# Tuning a minibinder against a lipopolysaccharide core glycosyltransferase

The target was a lipopolysaccharide core biosynthesis glycosyltransferase from Pseudomonadota.

Target sequence: MKLSVIIIAKNEAAHILGCLESVAFADEFIVVDSGSTDNTVALARDFGAQVHVTPDWPGFGPQKNRALDLATGDWVLSIDADERVTPELALEIQAVLAAPQADAYEIARLSDFCGRLIRHSGWWPDYVLRLFKRGTARFTDAAVHERVVPERPPLRLKGHFLHYPYPDLAALINKVNRYSSDAAAMMHARGKRATVFSALGHGFWTFVRIYLIRRGFLDGRHGLVLAVTAAAGSFFRYAKLCFLSDSRK

Starting minibinder sequence: DEDYTVIPSDDFAKSILFAAFLHDDGDDLKHYRKILALYKKYEEAKAAGDKKGSAKLVKQMFDAYLAAFGDEYDEEYEFYFKDDLVYVKEKR

Structure prediction before any mutation:
Amino acid sequence: MKLSVIIIAKNEAAHILGCLESVAFADEFIVVDSGSTDNTVALARDFGAQVHVTPDWPGFGPQKNRALDLATGDWVLSIDADERVTPELALEIQAVLAAPQADAYEIARLSDFCGRLIRHSGWWPDYVLRLFKRGTARFTDAAVHERVVPERPPLRLKGHFLHYPYPDLAALINKVNRYSSDAAAMMHARGKRATVFSALGHGFWTFVRIYLIRRGFLDGRHGLVLAVTAAAGSFFRYAKLCFLSDSRK
Amino acid sequence: DEDYTVIPSDDFAKSILFAAFLHDDGDDLKHYRKILALYKKYEEAKAAGDKKGSAKLVKQMFDAYLAAFGDEYDEEYEFYFKDDLVYVKEKR
């Protein structure tokens, strides 16, 4: 069974070589780049990947389907440039390819935050469908939150990816700021209203959800920071909604 | 397959009460007062060793909280109330 690895990338020079090295057991490597200005393309080519540069960005799903359409292997592994296959997962994938039990497999992501792998706080487990028989699945056309839709029920692998979603706390805070603004705008468009007190209530309850319910306290000081950050995101979502309703003040 | 988070009912009840205190900005504090009254009954049931009664009261506190202040994320979880514990898992 031949395995094609597909990756989409933009400005991933810090991660792309580690990603490709982690999947070096594969037979084919395809990188579709959306206009990197750093060493991403050069590093991928030097590894031996087939790199295709596209100047446009059609969204995550369509871009991943561009990479999928270039694949020639019997099986496809979709991996993000900020992810790694562990040695244990690599052995498990090779065992699957030798004796497949399904047409598609979900793999959990174990994400790093500021040097700690986060096993609680609502981050773990995070199953994504990433290994599938070529021709049996495609990515959705969604611009964000793309996923593979299999024709038959997938199985789950026991191993996991390592995932590096944020280089630092500032990156997480910036994402929280964007998402809270988008959510507030969406809620405002639907006629929702809020007060500063309701924002406090939602913020506090989000802390309870992440730190207690999702057991964020087991992630040490990192879990506390994540729970406070999520609480702040929820607070700002509703506070922004409150002031959108009063935008003419 | 360990999907349940287990939380002491006392911590959960106190968390509900404080969240309701923060949320309720109504003139008569109607929703907070209701949840506080249930909390006082919960403390009495707990002191009496009535584990079934105390579990029922924490559930009533939570149901009142959700009705007044719940959001879409609370609907993503299943909650089970037994003895002095709350069991929580994500809906499938």
């Amino acid at each position: 069974m031949k395995l094609s690895v597909i990756i989409i990338a933009k400005n991933e020079a810090a991660h792309i070589l580690g990603c490709l090295e982690s999947v070096a057991f594969a037979d084919e490597f395809i990188v579709v780049d959306s206009g990197s200005t750093d060493n991403t393309v050069a590093l991928a080519r030097d590894f031996g990947a087939q790199v295709h540069v596209t100047p446009d960005w059609p969204g995550f799903g369509p871009q991943k389907n561009r990479a999928l359409d270039l694949a020639t292997g019997d099986w496809v592994l979709s991996i993000d440039a900020d992810e790694r296959v562990t040695p244990e997962l690599a052995l498990e994938i090779q065992a699957v390819l030798a004796a497949p039990q399904a047409d598609a497999y979900e793999i959990a992501r174990l994400s790093d935050f500021c040097g700690r792998l986060i096993r609680h706080s609502g981050w773990w487990p995070d199953y994504v469908l990433r290994l599938f028989k070529r021709g049996t699945a495609r990515f959705t056309d969604a611009a964000v939150h793309e996923r593979v839709v299999p024709e038959r029920p997938p199985l789950r692998l026991k191993g996991h990816f390592l995932h590096y979603p944020y280089p630092d706390l500032a990156a997480l805070i910036n994402k929280v700021n964007r998402y809270s603004s988008d959510a507030a705008a969406m809620m405002h468009a639907r006629g929702k209203r809020a007060t500063v007190f309701s924002a406090l209530g939602h913020g506090f309850w989000t802390f309870v959800r992440i730190y207690l319910i999702r057991r964020g306290f087991l992630d040490g000081r990192h879990g506390l920071v994540l729970a406070v950050t999520a609480a702040a995101g929820s607070f700002f979502r509703y506070a922004k909604l409150c002031f959108l309703s009063d935008s003419r003040k | 397959d360990e999907d349940y988070t287990v939380i002491p009912s006392d911590d959960f009840a106190k968390s509900i009460l404080f969240a309701a205190f923060l949320h309720d900005d109504g003139d008569d504090l109607k929703h907070y007062r209701k949840i506080l009254a249930l909390y006082k009954k919960y403390e009495e049931a707990k002191a009496a060793g009535d584990k079934k009664g105390s579990a029922k009261l924490v559930k009533q506190m939570f149901d009142a909280y959700l009705a007044a202040f719940g959001d879409e994320y609370d609907e993503e979880y299943e909650f089970y109330f037994k003895d002095d514990l709350v069991y929580v898992k994500e809906k499938r």

Every structure and outcome below is a computational prediction, and none has been tested in the lab.

## 1. F18M

Replacing F18 with methionine in the binder's first helix left predicted binding about the same. The phenylalanine ring had rested against the target's F204, and methionine did likewise. This suggested that a flexible hydrophobic chain could stand in for an aromatic ring here. The starting design remained the incumbent, the best design so far.

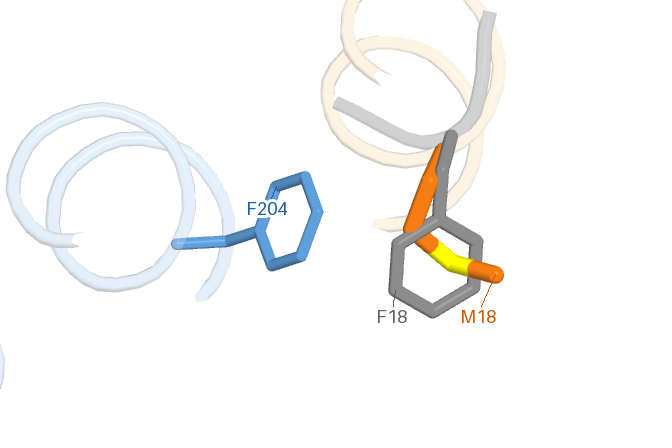
F18M beside the target's F204, with the old side chain in gray, the new one in orange and the target in blue. The close-ups each come from a single predicted structure, whose polar contacts are dashed; a bond that most other predictions lack is treated as absent in the text.

## 2. A19W

With A19W, one position further along the helix, the modelled interaction got much weaker. Alanine's methyl group had sat against the target's F204, but the tryptophan variant could not be placed on the target with any confidence. Alanine lets helices approach each other closely, so a likely explanation is that the bulky indole ring had no room. The change was dropped.

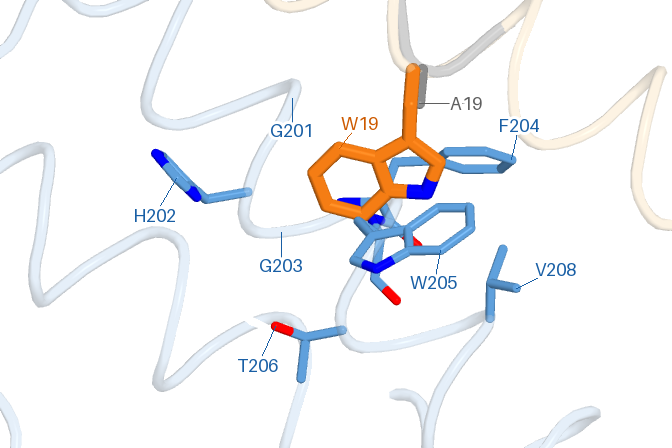
A19W laid onto the earlier design's pose, with target residues G201 through T206 and V208.

## 3. T5L

T5L, in the binder's first strand, was predicted to diminish binding. Threonine had hydrogen-bonded to the backbone of the target's I213 while leaning against I213 and R215. The variant had no reliable binding position, so its new contacts were unknown. Leucine lacks a hydroxyl group, and losing that hydrogen bond plausibly cost more than the extra carbon could repay. The incumbent kept T5.

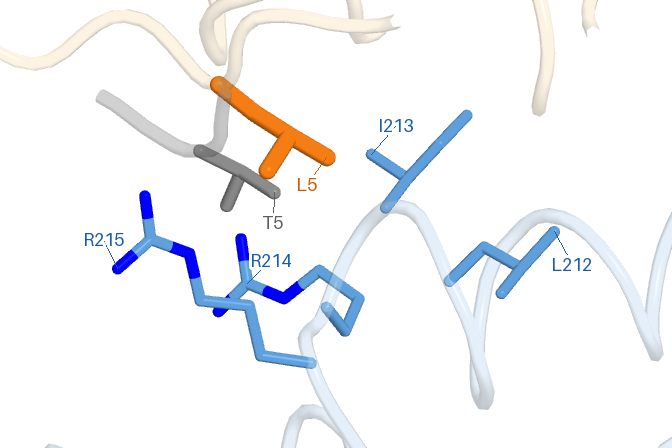
T5L with target residues L212, I213, R214 and R215.

## 4. I16Y

The first-helix variant I16Y underperformed in silico. Isoleucine had been part of a hydrophobic cluster around the target's W205, together with the binder's F12, F62 and Y65. With tyrosine in its place, the arrangement of the complex became uncertain. A longer, rigid side chain with a polar tip may have fitted that cluster poorly, and the variant was set aside.

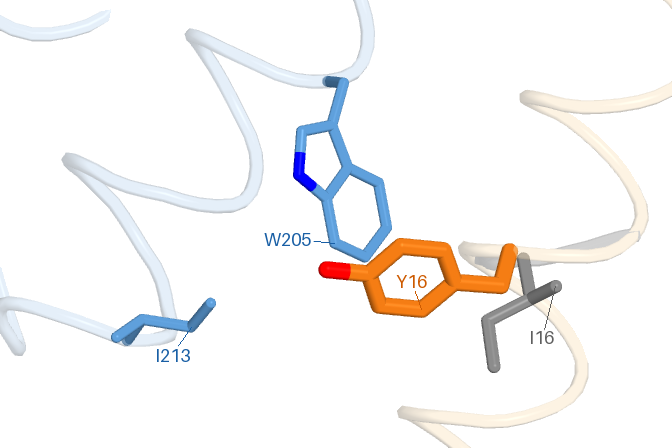
I16Y superimposed on the earlier design's pose, alongside the target's W205 and I213.

## 5. V88L

Predicted binding was far weaker after V88L, in the binder's third strand. Valine had nestled against the target's I213, whereas the leucine variant found no convincing way to dock. The swap adds only one carbon, but it also moves the branch point away from the backbone. Valine's compact, beta-branched shape probably suited both the strand and the space beside I213. V88 stayed.

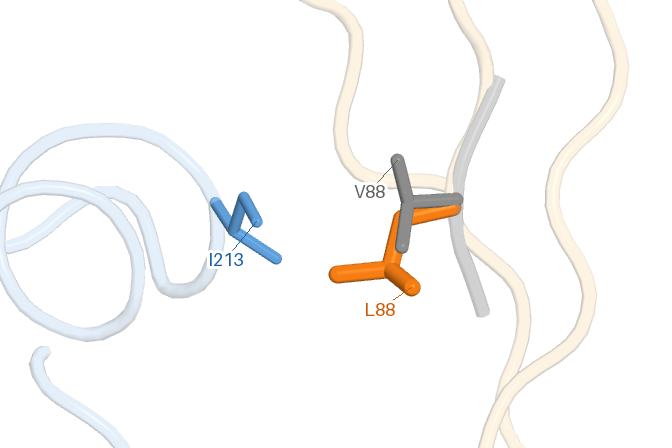
V88L laid onto the earlier design's pose, next to the target's I213.

## 6. E2W

Putting tryptophan in place of E2, in the binder's N-terminal loop, made the modelled interaction weaker. Glutamate had made no lasting contact with the target, and the variant's placement was too uncertain to reveal any new one. The contacts therefore did not explain the loss. The incumbent was unchanged.

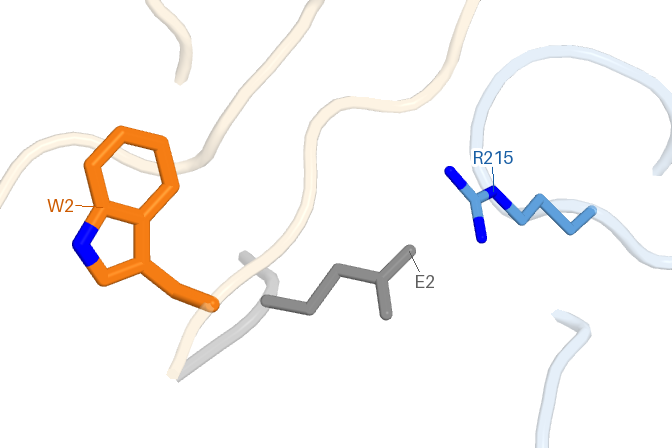
E2W with the target's R215.

## 7. D11I

D11I, in the binder's first helix, was predicted to boost binding. Neither aspartate nor isoleucine touched the target consistently. Elsewhere, the binder's E90 came to rest against the target's R214, while the binder's Y77 lost its packing against target R209 and its hydrogen bond to R214.

These mixed shifts offered no clear explanation. Aspartate is generally a poor fit within a helix, so isoleucine may have helped indirectly by steadying the binder's fold. The D11I variant became the incumbent.

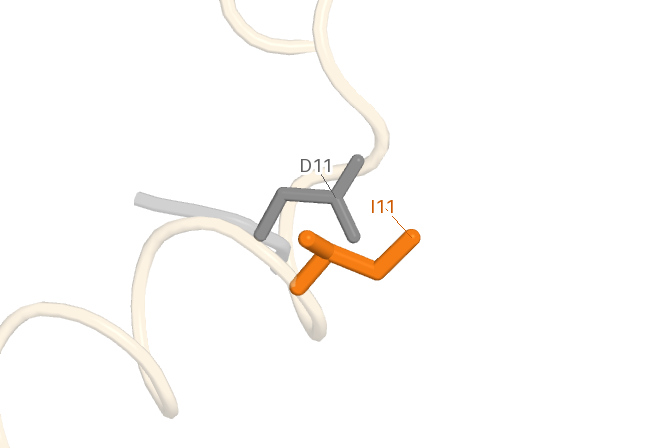
D11I, with no target residue near enough to be drawn.

## 8. Y73W

Against the new incumbent, the fourth-helix change Y73W underperformed badly in silico. Tyrosine had both lain against the target's R237 and hydrogen-bonded to it. No dependable complex emerged with tryptophan. Although it is also aromatic, tryptophan is wider and has no hydroxyl to accept a hydrogen bond from arginine, and either difference could have mattered. Y73 was retained.

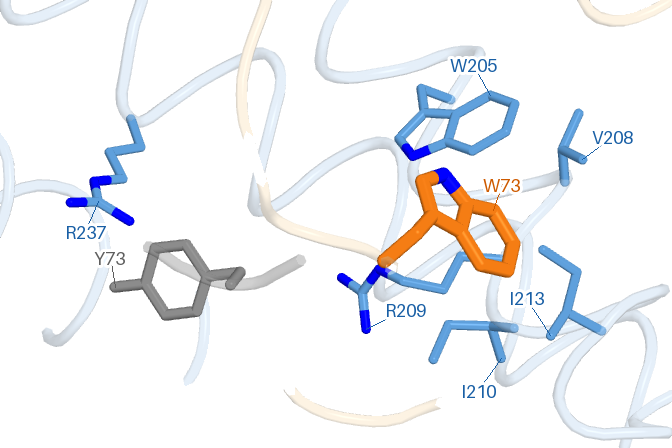
Y73W overlaid on the earlier design's pose, among target residues including W205, R209 and R237.

## 9. D3L

Changing D3 to leucine in the binder's N-terminal loop gave weaker predicted binding. Neither side chain held a contact with the target. However, the binder's nearby T5 lost a hydrogen bond to the target's R215, while its Y77 regained contact with target R209. The lost bond, or the removal of a negative charge near an arginine-rich patch, may have outweighed that gain. The change was not kept.

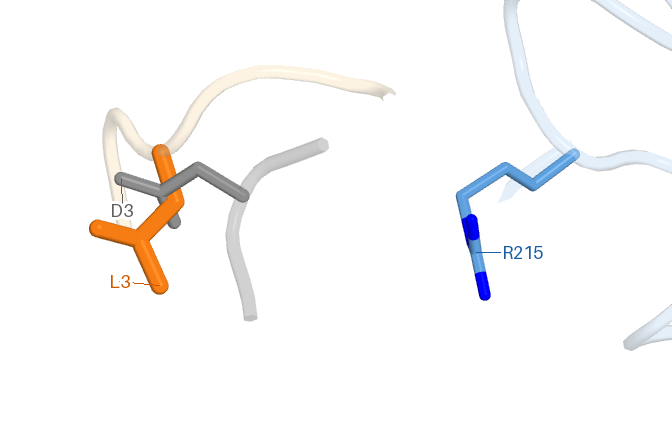
D3L with the target's R215.

## 10. F18M

F18M, this time made on the design carrying D11I, outperformed the incumbent in silico. As before, methionine took over phenylalanine's contact with the target's F204. Further away, the binder's Y77 settled against target R209, and its E90 stopped packing against target R214.

The same change had been neutral in variant 1, so methionine was not simply a better partner for F204. Its benefit may have depended on I11, about two helical turns away, although the contacts did not show how. The incumbent now carried D11I/F18M.

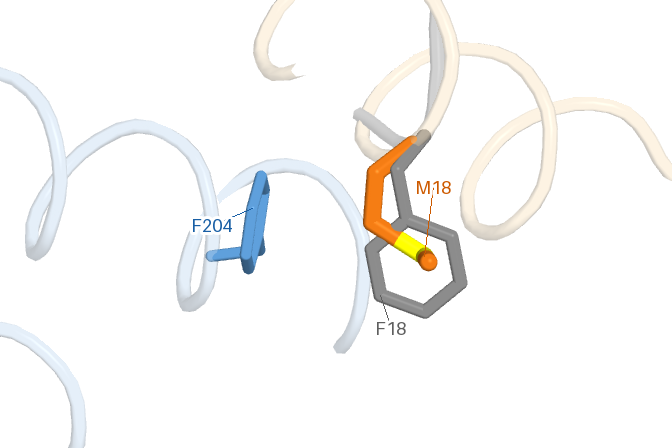
F18M next to the target's F204.

## 11. T5L

On the D11I/F18M background, T5L made predicted binding much weaker. Threonine had again hydrogen-bonded to the backbone of the target's I213 and touched I213 and R215, and again the leucine variant could not be positioned reliably. A loss on both backgrounds supported the idea that this strand position needed a small side chain able to form a hydrogen bond. The incumbent stood.

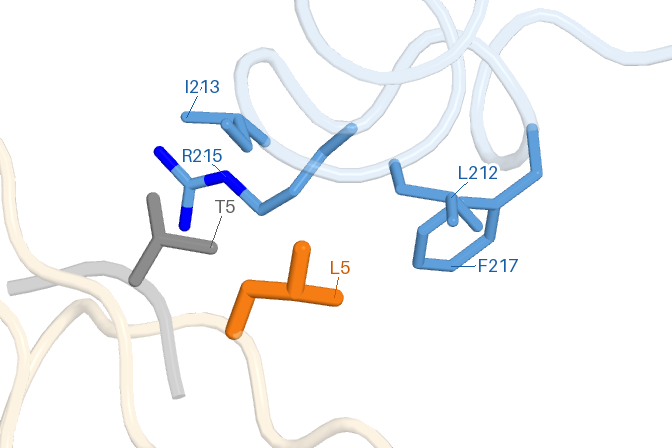
T5L with target residues L212, I213, R215 and F217.

## 12. F62N

The modelled interaction got far weaker with F62N, in the binder's third helix. Phenylalanine had pressed against the target's W205, and the asparagine variant had no well-defined binding mode. A short, polar amide is a poor substitute for a ring that covers an indole. The change probably opened the hydrophobic cluster around W205 and may also have loosened the binder's own fold. It was discarded.

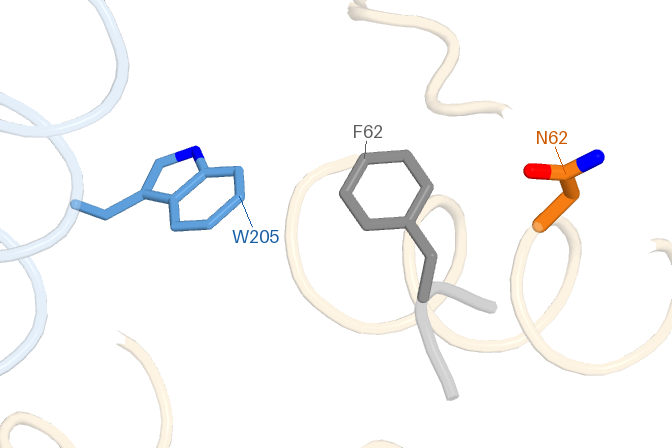
F62N laid onto the earlier design's pose, beside the target's W205.

## 13. E72W

E72W, in the binder's fourth helix, was predicted to diminish binding sharply. In the incumbent, glutamate had only grazed the target's R237 and Y238. Tryptophan instead brushed the target's R190 and K192, and the binder's neighboring D71 lost its hydrogen bond to target H202. An acidic side chain probably suited these positively charged surroundings even without close contact, while the large ring found little to grip. E72 remained.

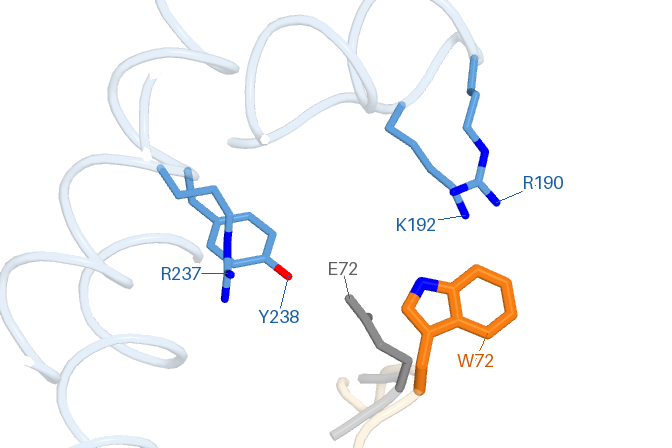
E72W with target residues R190, K192, R237 and Y238.

## 14. D74F

D74F, in the same helix, underperformed by a wide margin in silico. Aspartate had accepted a hydrogen bond from the target's W205, and phenylalanine replaced this with nonpolar contact.

The binder's first helix also changed its grip. F12 lost the target's W205, S15 traded target V208 for F204 and W205, L22 gained target G201, and D25 lost its hydrogen bond to target T195. The aspartate may have helped hold W205 in register in a way that an extra ring could not. The incumbent kept D74.

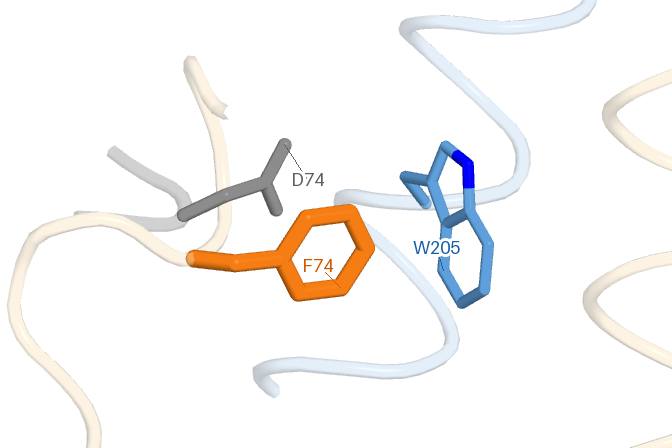
D74F beside the target's W205.

## 15. D25L

Predicted binding was stronger with D25L, in the binder's first helix. Aspartate had hydrogen-bonded to the target's T195 while lying against F197. Leucine gave up the bond and kept the F197 contact, and elsewhere the binder's T5 stopped packing against target R215. A carboxylate pays a price for shedding water beside a nonpolar ring, so leucine's better match to F197 plausibly outweighed the lost bond. The change joined the incumbent.

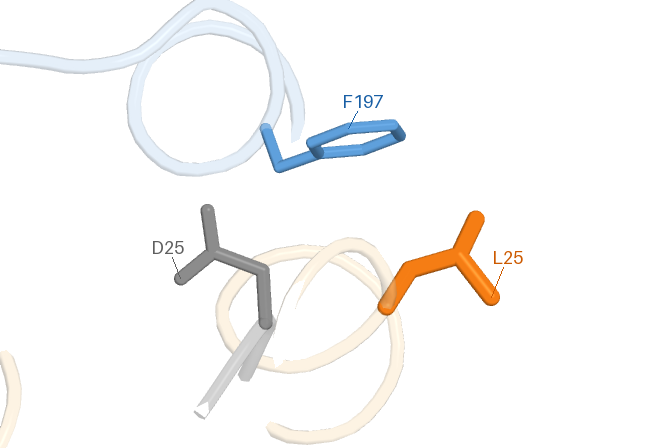
D25L beside the target's F197, with the old binder laid onto the new pose.

## The final design

The best design overall carried D11I/F18M/D25L. Its predicted binding was far stronger than that of the starting design, and its interface was modelled with confidence.

Final sequence: DEDYTVIPSDIFAKSILMAAFLHDLGDDLKHYRKILALYKKYEEAKAAGDKKGSAKLVKQMFDAYLAAFGDEYDEEYEFYFKDDLVYVKEKR

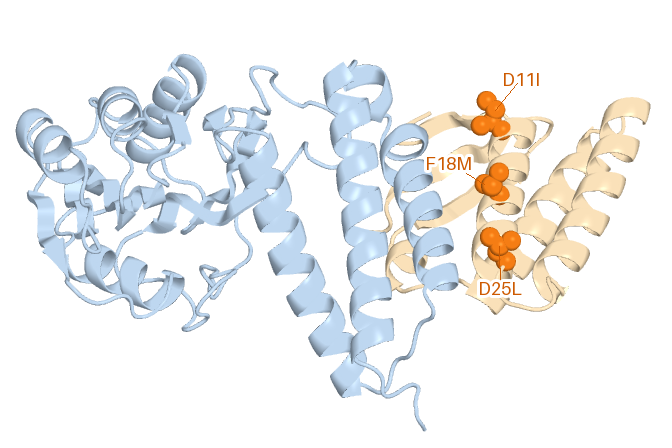
The whole final complex, with the target in pale blue, the binder in pale orange and the side chains changed by D11I/F18M/D25L as orange spheres.

## What this target wants from a binder

The predictions favored close-fitting hydrophobic cover for the target's helical surface from F197 to I213. On the binder, L25 met target F197, while M18, A19 and L22 covered target F204. The binder's F12, I16, A19, F62 and Y65 surrounded target W205, and its I7, Y77, F79 and V88 gathered around target I213. Leucine was preferred to aspartate at position 25, and methionine matched or beat phenylalanine at 18, depending on the background. Isoleucine at 11 helped without any steady contact.

The favored design also kept polar partners around that hydrophobic center. The binder's T5 hydrogen-bonded to the target's I213 backbone and R215, Y73 to target R237, and D74 to target W205. Its D71 bonded to target H202 and Y238, and its E90 formed a salt bridge with target R214, although neither binder position was varied.

The predictions disfavored extra bulk at binder positions 16, 19 and 88, a small polar residue at 62, and tryptophan at 73. They also went against the hydrophobic replacements tried for E2, D3, T5, E72 and D74. Overall, they favored nonpolar side chains sized to fit the target's aromatic rings and I213, with hydroxyl and acidic groups kept where the target offered an arginine, an exposed backbone or the indole nitrogen of W205.